# A minibinder for sirohydrochlorin cobaltochelatase

A lone tyrosine is the only aromatic residue at this site on sirohydrochlorin cobaltochelatase from Pseudomonadota, a surface otherwise rich in valines, alanines and arginines. Every structure and binding effect described here is computed rather than measured.

Target sequence: MTHDRAVVLFGHGARDPAWAQPMERVRDTLRALAPELGVELAFLEFLAPTLDEAIDALVAHGARRIVIVPMFIARGGHLKNDLPKLVAAACERHPGCEIVQVLAVGEAEPVVAAMASYARQCAMEGDG

Starting minibinder, 75 residues: NNSEEEEEEEIIVNIVILLIMMQVLEYLMKHGGLSKKQKKEIREFMKEFKRVVKSQDVEALQELIKKVKKFFLSV

Each variant is made from the current lead, the best design so far, and compared with it. Substitutions are always in the binder.

## Leu19Glu

Leu19 lies in the binder's first helix, with no assignable contacts because the starting design cannot be reliably placed on the target. Is the Leu19Glu variant predicted to be an improvement?

No, it is a step backward. The placement remains uncertain, so contacts offer no explanation, and leucine stays.

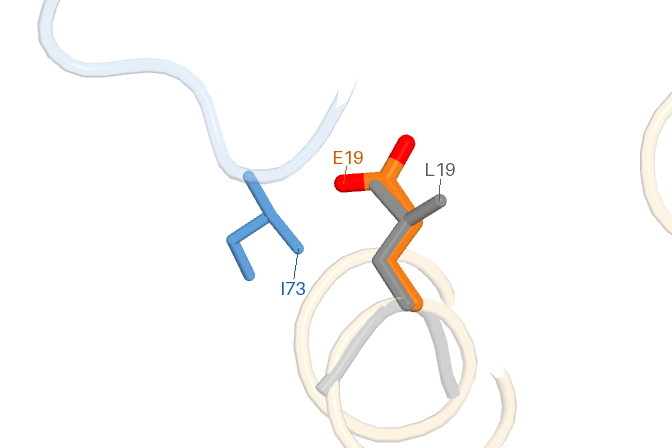
Leu19Glu near target Ile73, with the old binder overlaid on the new pose (old side chain gray, new orange, target residues blue). Only one of the repeated predictions is pictured each time, with dashes for its possible hydrogen bonds; some don't hold up in repeat predictions, and the text doesn't count them.

## Gly33Phe

Gly33, in a binder loop, likewise has no dependable contacts. Would the Gly33Phe variant be expected to bind more weakly or more strongly?

More strongly, most likely, and it becomes the current lead. The binder now settles into a pose, with Phe33 resting on target Met124 and Glu125 and hydrogen-bonding through its backbone to Gln121. The ring may supply an anchor that glycine cannot.

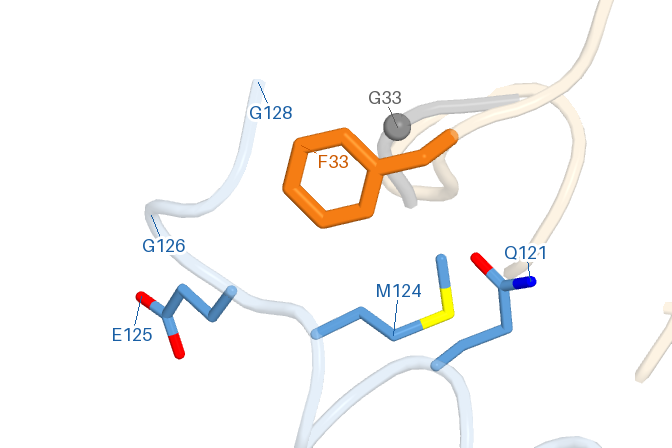
Gly33Phe with target Gln121, Met124 and Glu125.

## Gln23Lys, Val24Leu and Leu34Phe

In the first helix, Gln23 grazes target Arg25 and Val26, while Val24 sits against target Ala114. Loop residue Leu34 brushes target Gln121. Is predicted binding better after Gln23Lys, Val24Leu and Leu34Phe together?

No, it is far worse, and all three are dropped. The pose becomes unreliable. A positive charge near Arg25 or added bulk could be responsible, but the effects cannot be separated.

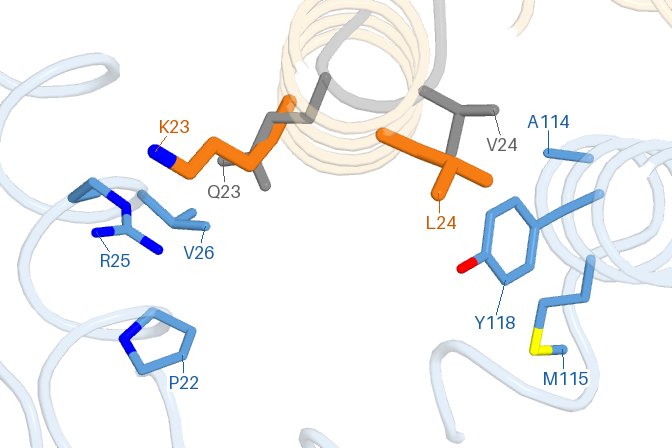
Gln23Lys and Val24Leu with target Arg25, Val26 and Ala114.

## Tyr27His

Tyr27, in the first helix, leans on the target's Tyr118. In the model, does Tyr27His tighten or loosen the complex?

It tightens the complex and joins the current lead. His27 meets the same tyrosine. Its smaller ring might fit more comfortably, though the contacts do not explain the gain.

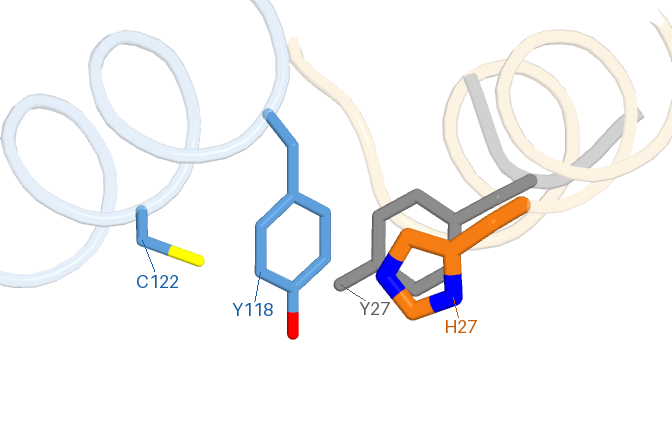
Tyr27His with target Tyr118 and Cys122.

## Phe72Asn

Phe72, in the third helix, covers target Ala113, Ala114 and Ser117. Could Phe72Asn give a tighter predicted hold?

No, a much looser one, with no trustworthy pose. These small target side chains probably leave a flat patch that suits a broad nonpolar ring better than a short amide. Phenylalanine stays.

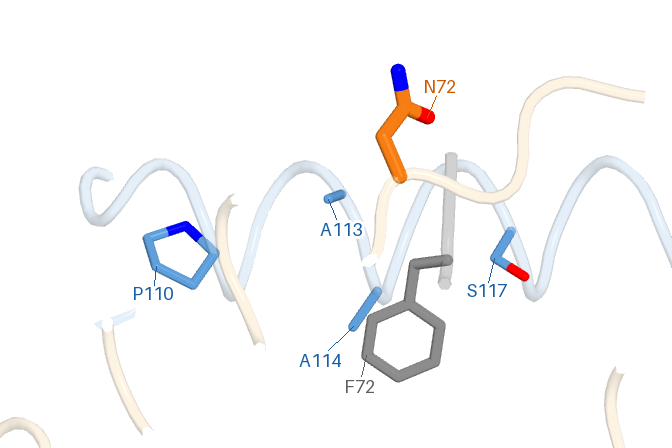
Phe72Asn overlaid on the earlier design's pose, with target Ala113, Ala114 and Ser117.

## His27Arg

His27 rests against target Tyr118. Does His27Arg improve computed recognition of the target?

No, recognition is essentially unaffected, and histidine remains. Arg27 keeps the tyrosine contact but brings its charge near target Arg25, while binder Gln23 gains a hydrogen bond to that same residue. Repulsion and bonding may cancel.

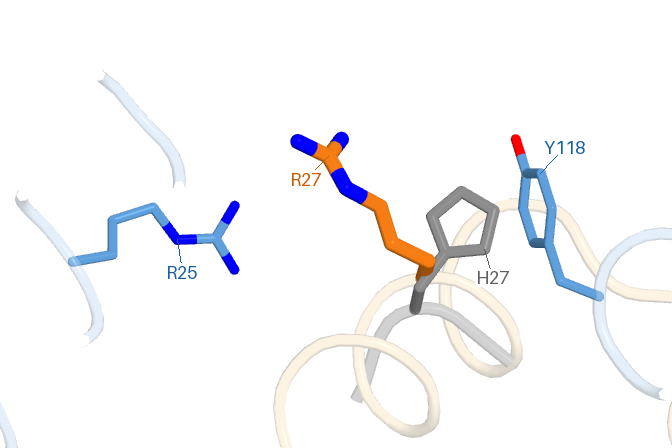
His27Arg with target Arg25 and Tyr118.

## Glu9Thr

Glu9, early in the first helix, lies against target Val100 and Val102. Is the Glu9Thr variant predicted to improve on the current lead?

Yes, by a large margin, and it takes over. Thr9 hydrogen-bonds to target Arg65 and nestles against Val67. Threonine offers both a hydroxyl and a methyl group, and probably avoids the cost of holding a charge among valines.

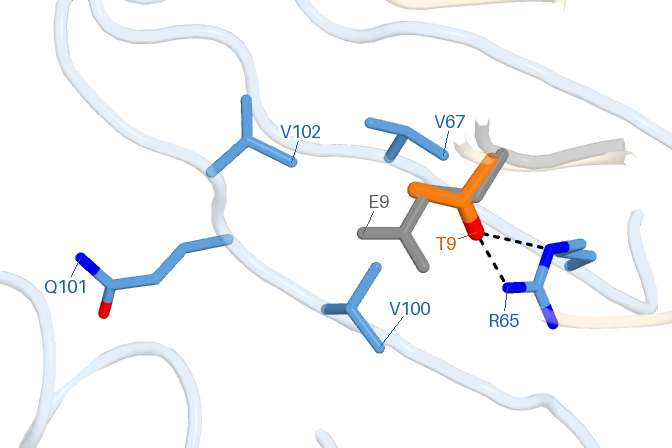
Glu9Thr with target Arg65, Val67, Val100 and Val102.

## Val75Lys

Val75, the binder's last residue, makes backbone hydrogen bonds to target Arg120 and Gln121. Would Val75Lys be expected to weaken or strengthen binding?

Weaken it, most likely, so valine stays. Lys75 makes no lasting contact, perhaps because Arg120 repels it. Binder Phe72 and Ser74 gain backbone bonds to Arg120, and binder Ile17 reaches target Val111, apparently without making up the loss.

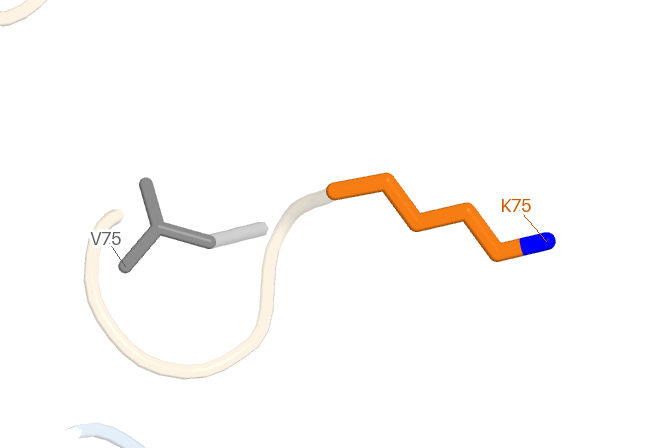
Val75Lys, with the old binder overlaid on the new pose and no target residue close enough to draw.

## Glu6Tyr

Glu6, in the first helix, only skims target Arg65. Is modelled binding better after Glu6Tyr?

Not better, but about unchanged, and the substitution is set aside. Tyr6 finds no consistent partner, suggesting that this position contributes little.

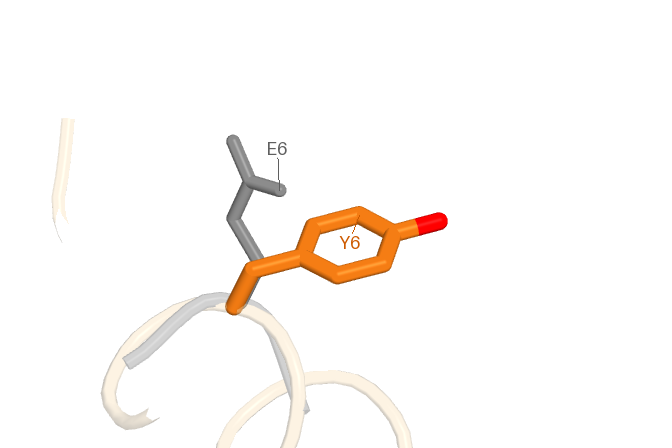
Glu6Tyr, with no target residue near enough to show.

## Lys67Arg

Lys67, in the third helix, has no persistent target contact. Does Lys67Arg tighten or loosen the modelled complex?

Neither, and lysine is retained. Arg67 also stays off the target, so trading positive side chains probably matters little. Elsewhere, binder Lys69 meets target Pro110, and binder Val75 loses its bond to target Gln121.

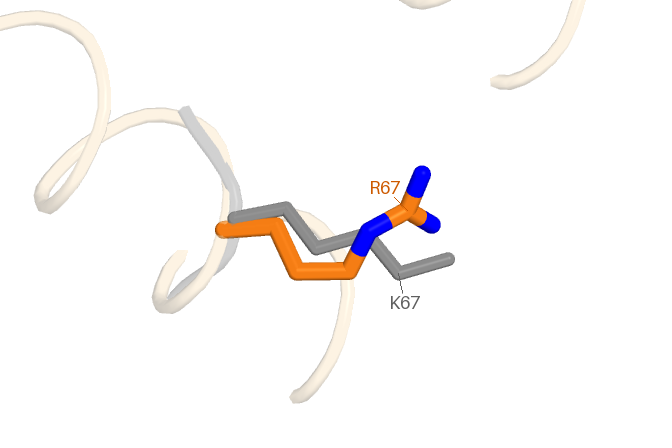
Lys67Arg, with no target residue within drawing range.

## Glu5Asp and Ile20Val

In the first helix, Glu5 makes a backbone hydrogen bond to target Arg65 and lies against the like-charged target Glu98. Ile20 touches target Val105 and Val111. Could Glu5Asp with Ile20Val give a tighter predicted hold?

No, a looser one, and the pair is discarded. Asp5 keeps those interactions and also leans on Arg65, but Val20 no longer reaches Val105, and binder Val75 loses its bond to target Gln121. Thinner nonpolar packing is a plausible cause, though neither substitution is tested alone.

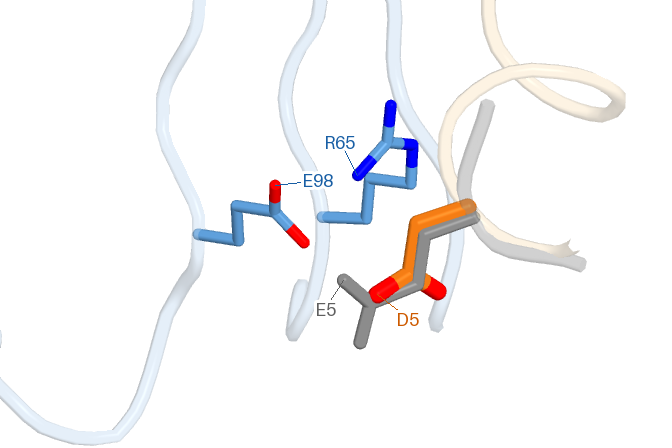
Glu5Asp with target Arg65 and Glu98.

## Leu28Met

Leu28, in the first helix, sits against target Gln121. Does Leu28Met confer better predicted recognition?

No, recognition is much the same, and leucine stays. Met28, similar in size and also nonpolar, reaches no new partner, while binder Val75 gives up its bond to Gln121.

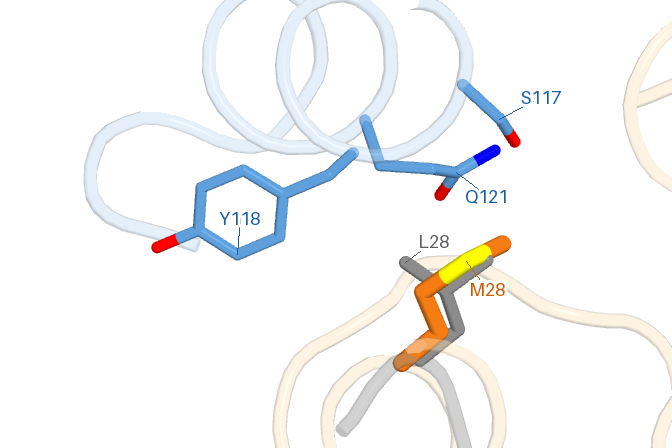
Leu28Met with target Ser117, Tyr118 and Gln121.

## Glu5Asp, Leu19Ile and Lys69Glu

Glu5 still sits by target Arg65 and Glu98. Leu19 now rests on target Val26, Thr29 and Leu30, while third-helix Lys69 grazes target Glu109 and Ala113. Is a variant with Glu5Asp, Leu19Ile and Lys69Glu predicted to be an improvement?

Yes, and all three enter the current lead. Asp5 forms a salt bridge with Arg65, Ile19 adds target Leu33 to its partners, and Glu69 settles on target Pro110. Binder Ile17 gains target Val111, although binder Glu8 and Gln56 lose their respective contacts with target Arg65 and Arg5. Charge pairing and wider packing may both help, but no single substitution can be credited.

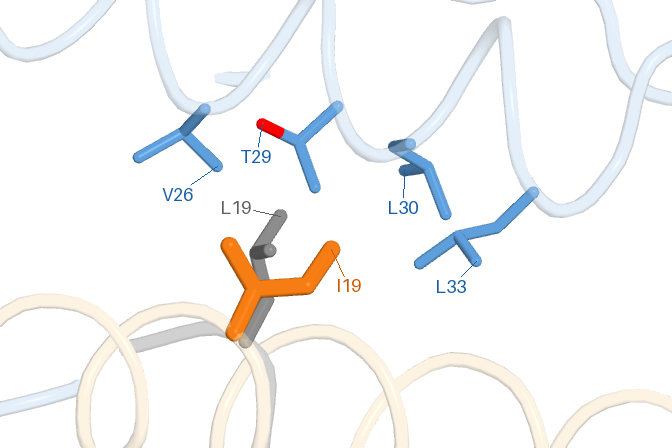
Leu19Ile with target Val26, Thr29, Leu30 and Leu33.

## Asn1Ser

Asn1, at the binder's tip, has no regular contact with the target. Would the Asn1Ser variant be expected to bind more weakly or more strongly?

Probably neither, and it is not kept. Ser1 merely brushes target Arg65 and Glu98, presumably too lightly to matter.

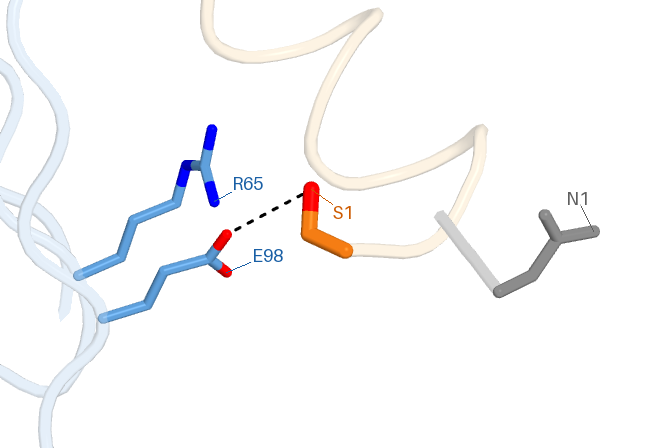
Asn1Ser near target Arg65 and Glu98, with the old binder overlaid on the new pose.

## Leu28Phe and Gln56Arg

Leu28 lies against target Gln121, and loop residue Gln56 just reaches target Glu36. Is computed binding better after Leu28Phe and Gln56Arg?

Better, yes, and both are carried forward. Phe28 spreads across target Ser117, Tyr118 and Gln121. Arg56 forms a salt bridge with Glu36 and a hydrogen bond to the backbone of target Leu33. Binder Asp5 gains a salt bridge to target Arg5, and binder Phe72 a backbone bond to Ser117, while binder Ile12 and Val24 each lose some packing. The broader ring, the new charge pairs or both could explain the gain.

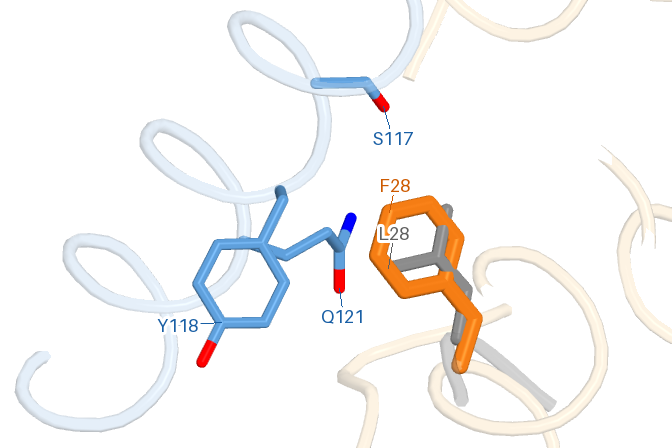
Leu28Phe with target Ser117, Tyr118 and Gln121.

## Val16Ile

Val16, in the first helix, lightly touches target Leu30, Val69 and Val105. In the model, does Val16Ile tighten or loosen the complex?

Neither, so valine remains. Ile16 sits more fully against Leu30 and Val69, yet that extra contact brings no clear benefit.

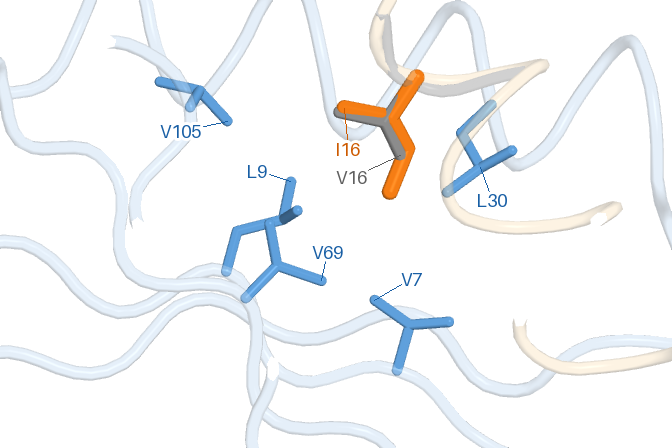
Val16Ile with target Leu30, Val69 and Val105.

## What the target wants from a binder

The best design carries Glu5Asp, Glu9Thr, Leu19Ile, Tyr27His, Leu28Phe, Gly33Phe, Gln56Arg and Lys69Glu. It has a confidently modelled interface and is predicted to bind far better than the start.

Final sequence: NNSEDEEETEIIVNIVILIIMMQVLEHFMKHGFLSKKQKKEIREFMKEFKRVVKSRDVEALQELIKKVEKFFLSV

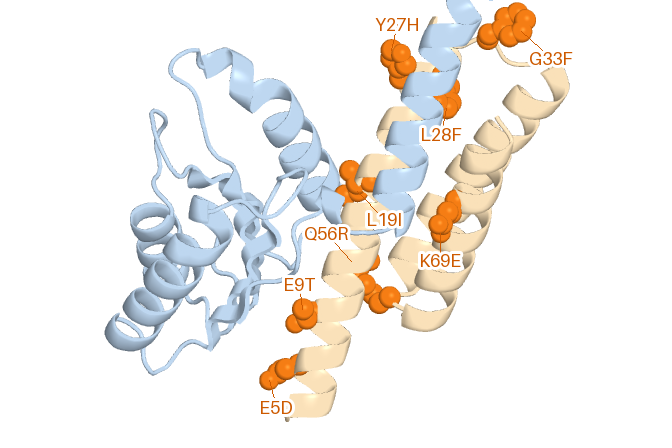
The final complex, with the target pale blue, the binder pale orange and side chains that differ from the start as orange spheres.

The predictions favor a nonpolar face on the binder's first helix, with isoleucines at 12, 17, 19 and 20 covering the target's valines and leucines. They also favor rings along the target helix bearing Tyr118: phenylalanine at binder positions 33 and 72, and possibly 28. At 27, histidine or arginine is preferred to tyrosine.

Among polar contacts, small, uncharged threonine at binder position 9 has the clearest support. Aspartate at 5 and arginine at 56 complement target Arg5 and Arg65, and target Glu36, respectively, though both arrive alongside other substitutions.

The predictions discourage a small polar residue at 72, glutamate at 9 or 19, lysine at 75, and the combined changes at 23, 24 and 34. Shortening Ile20 may also be costly, while the substitutions tried at 1, 6, 16 and 67 make little difference.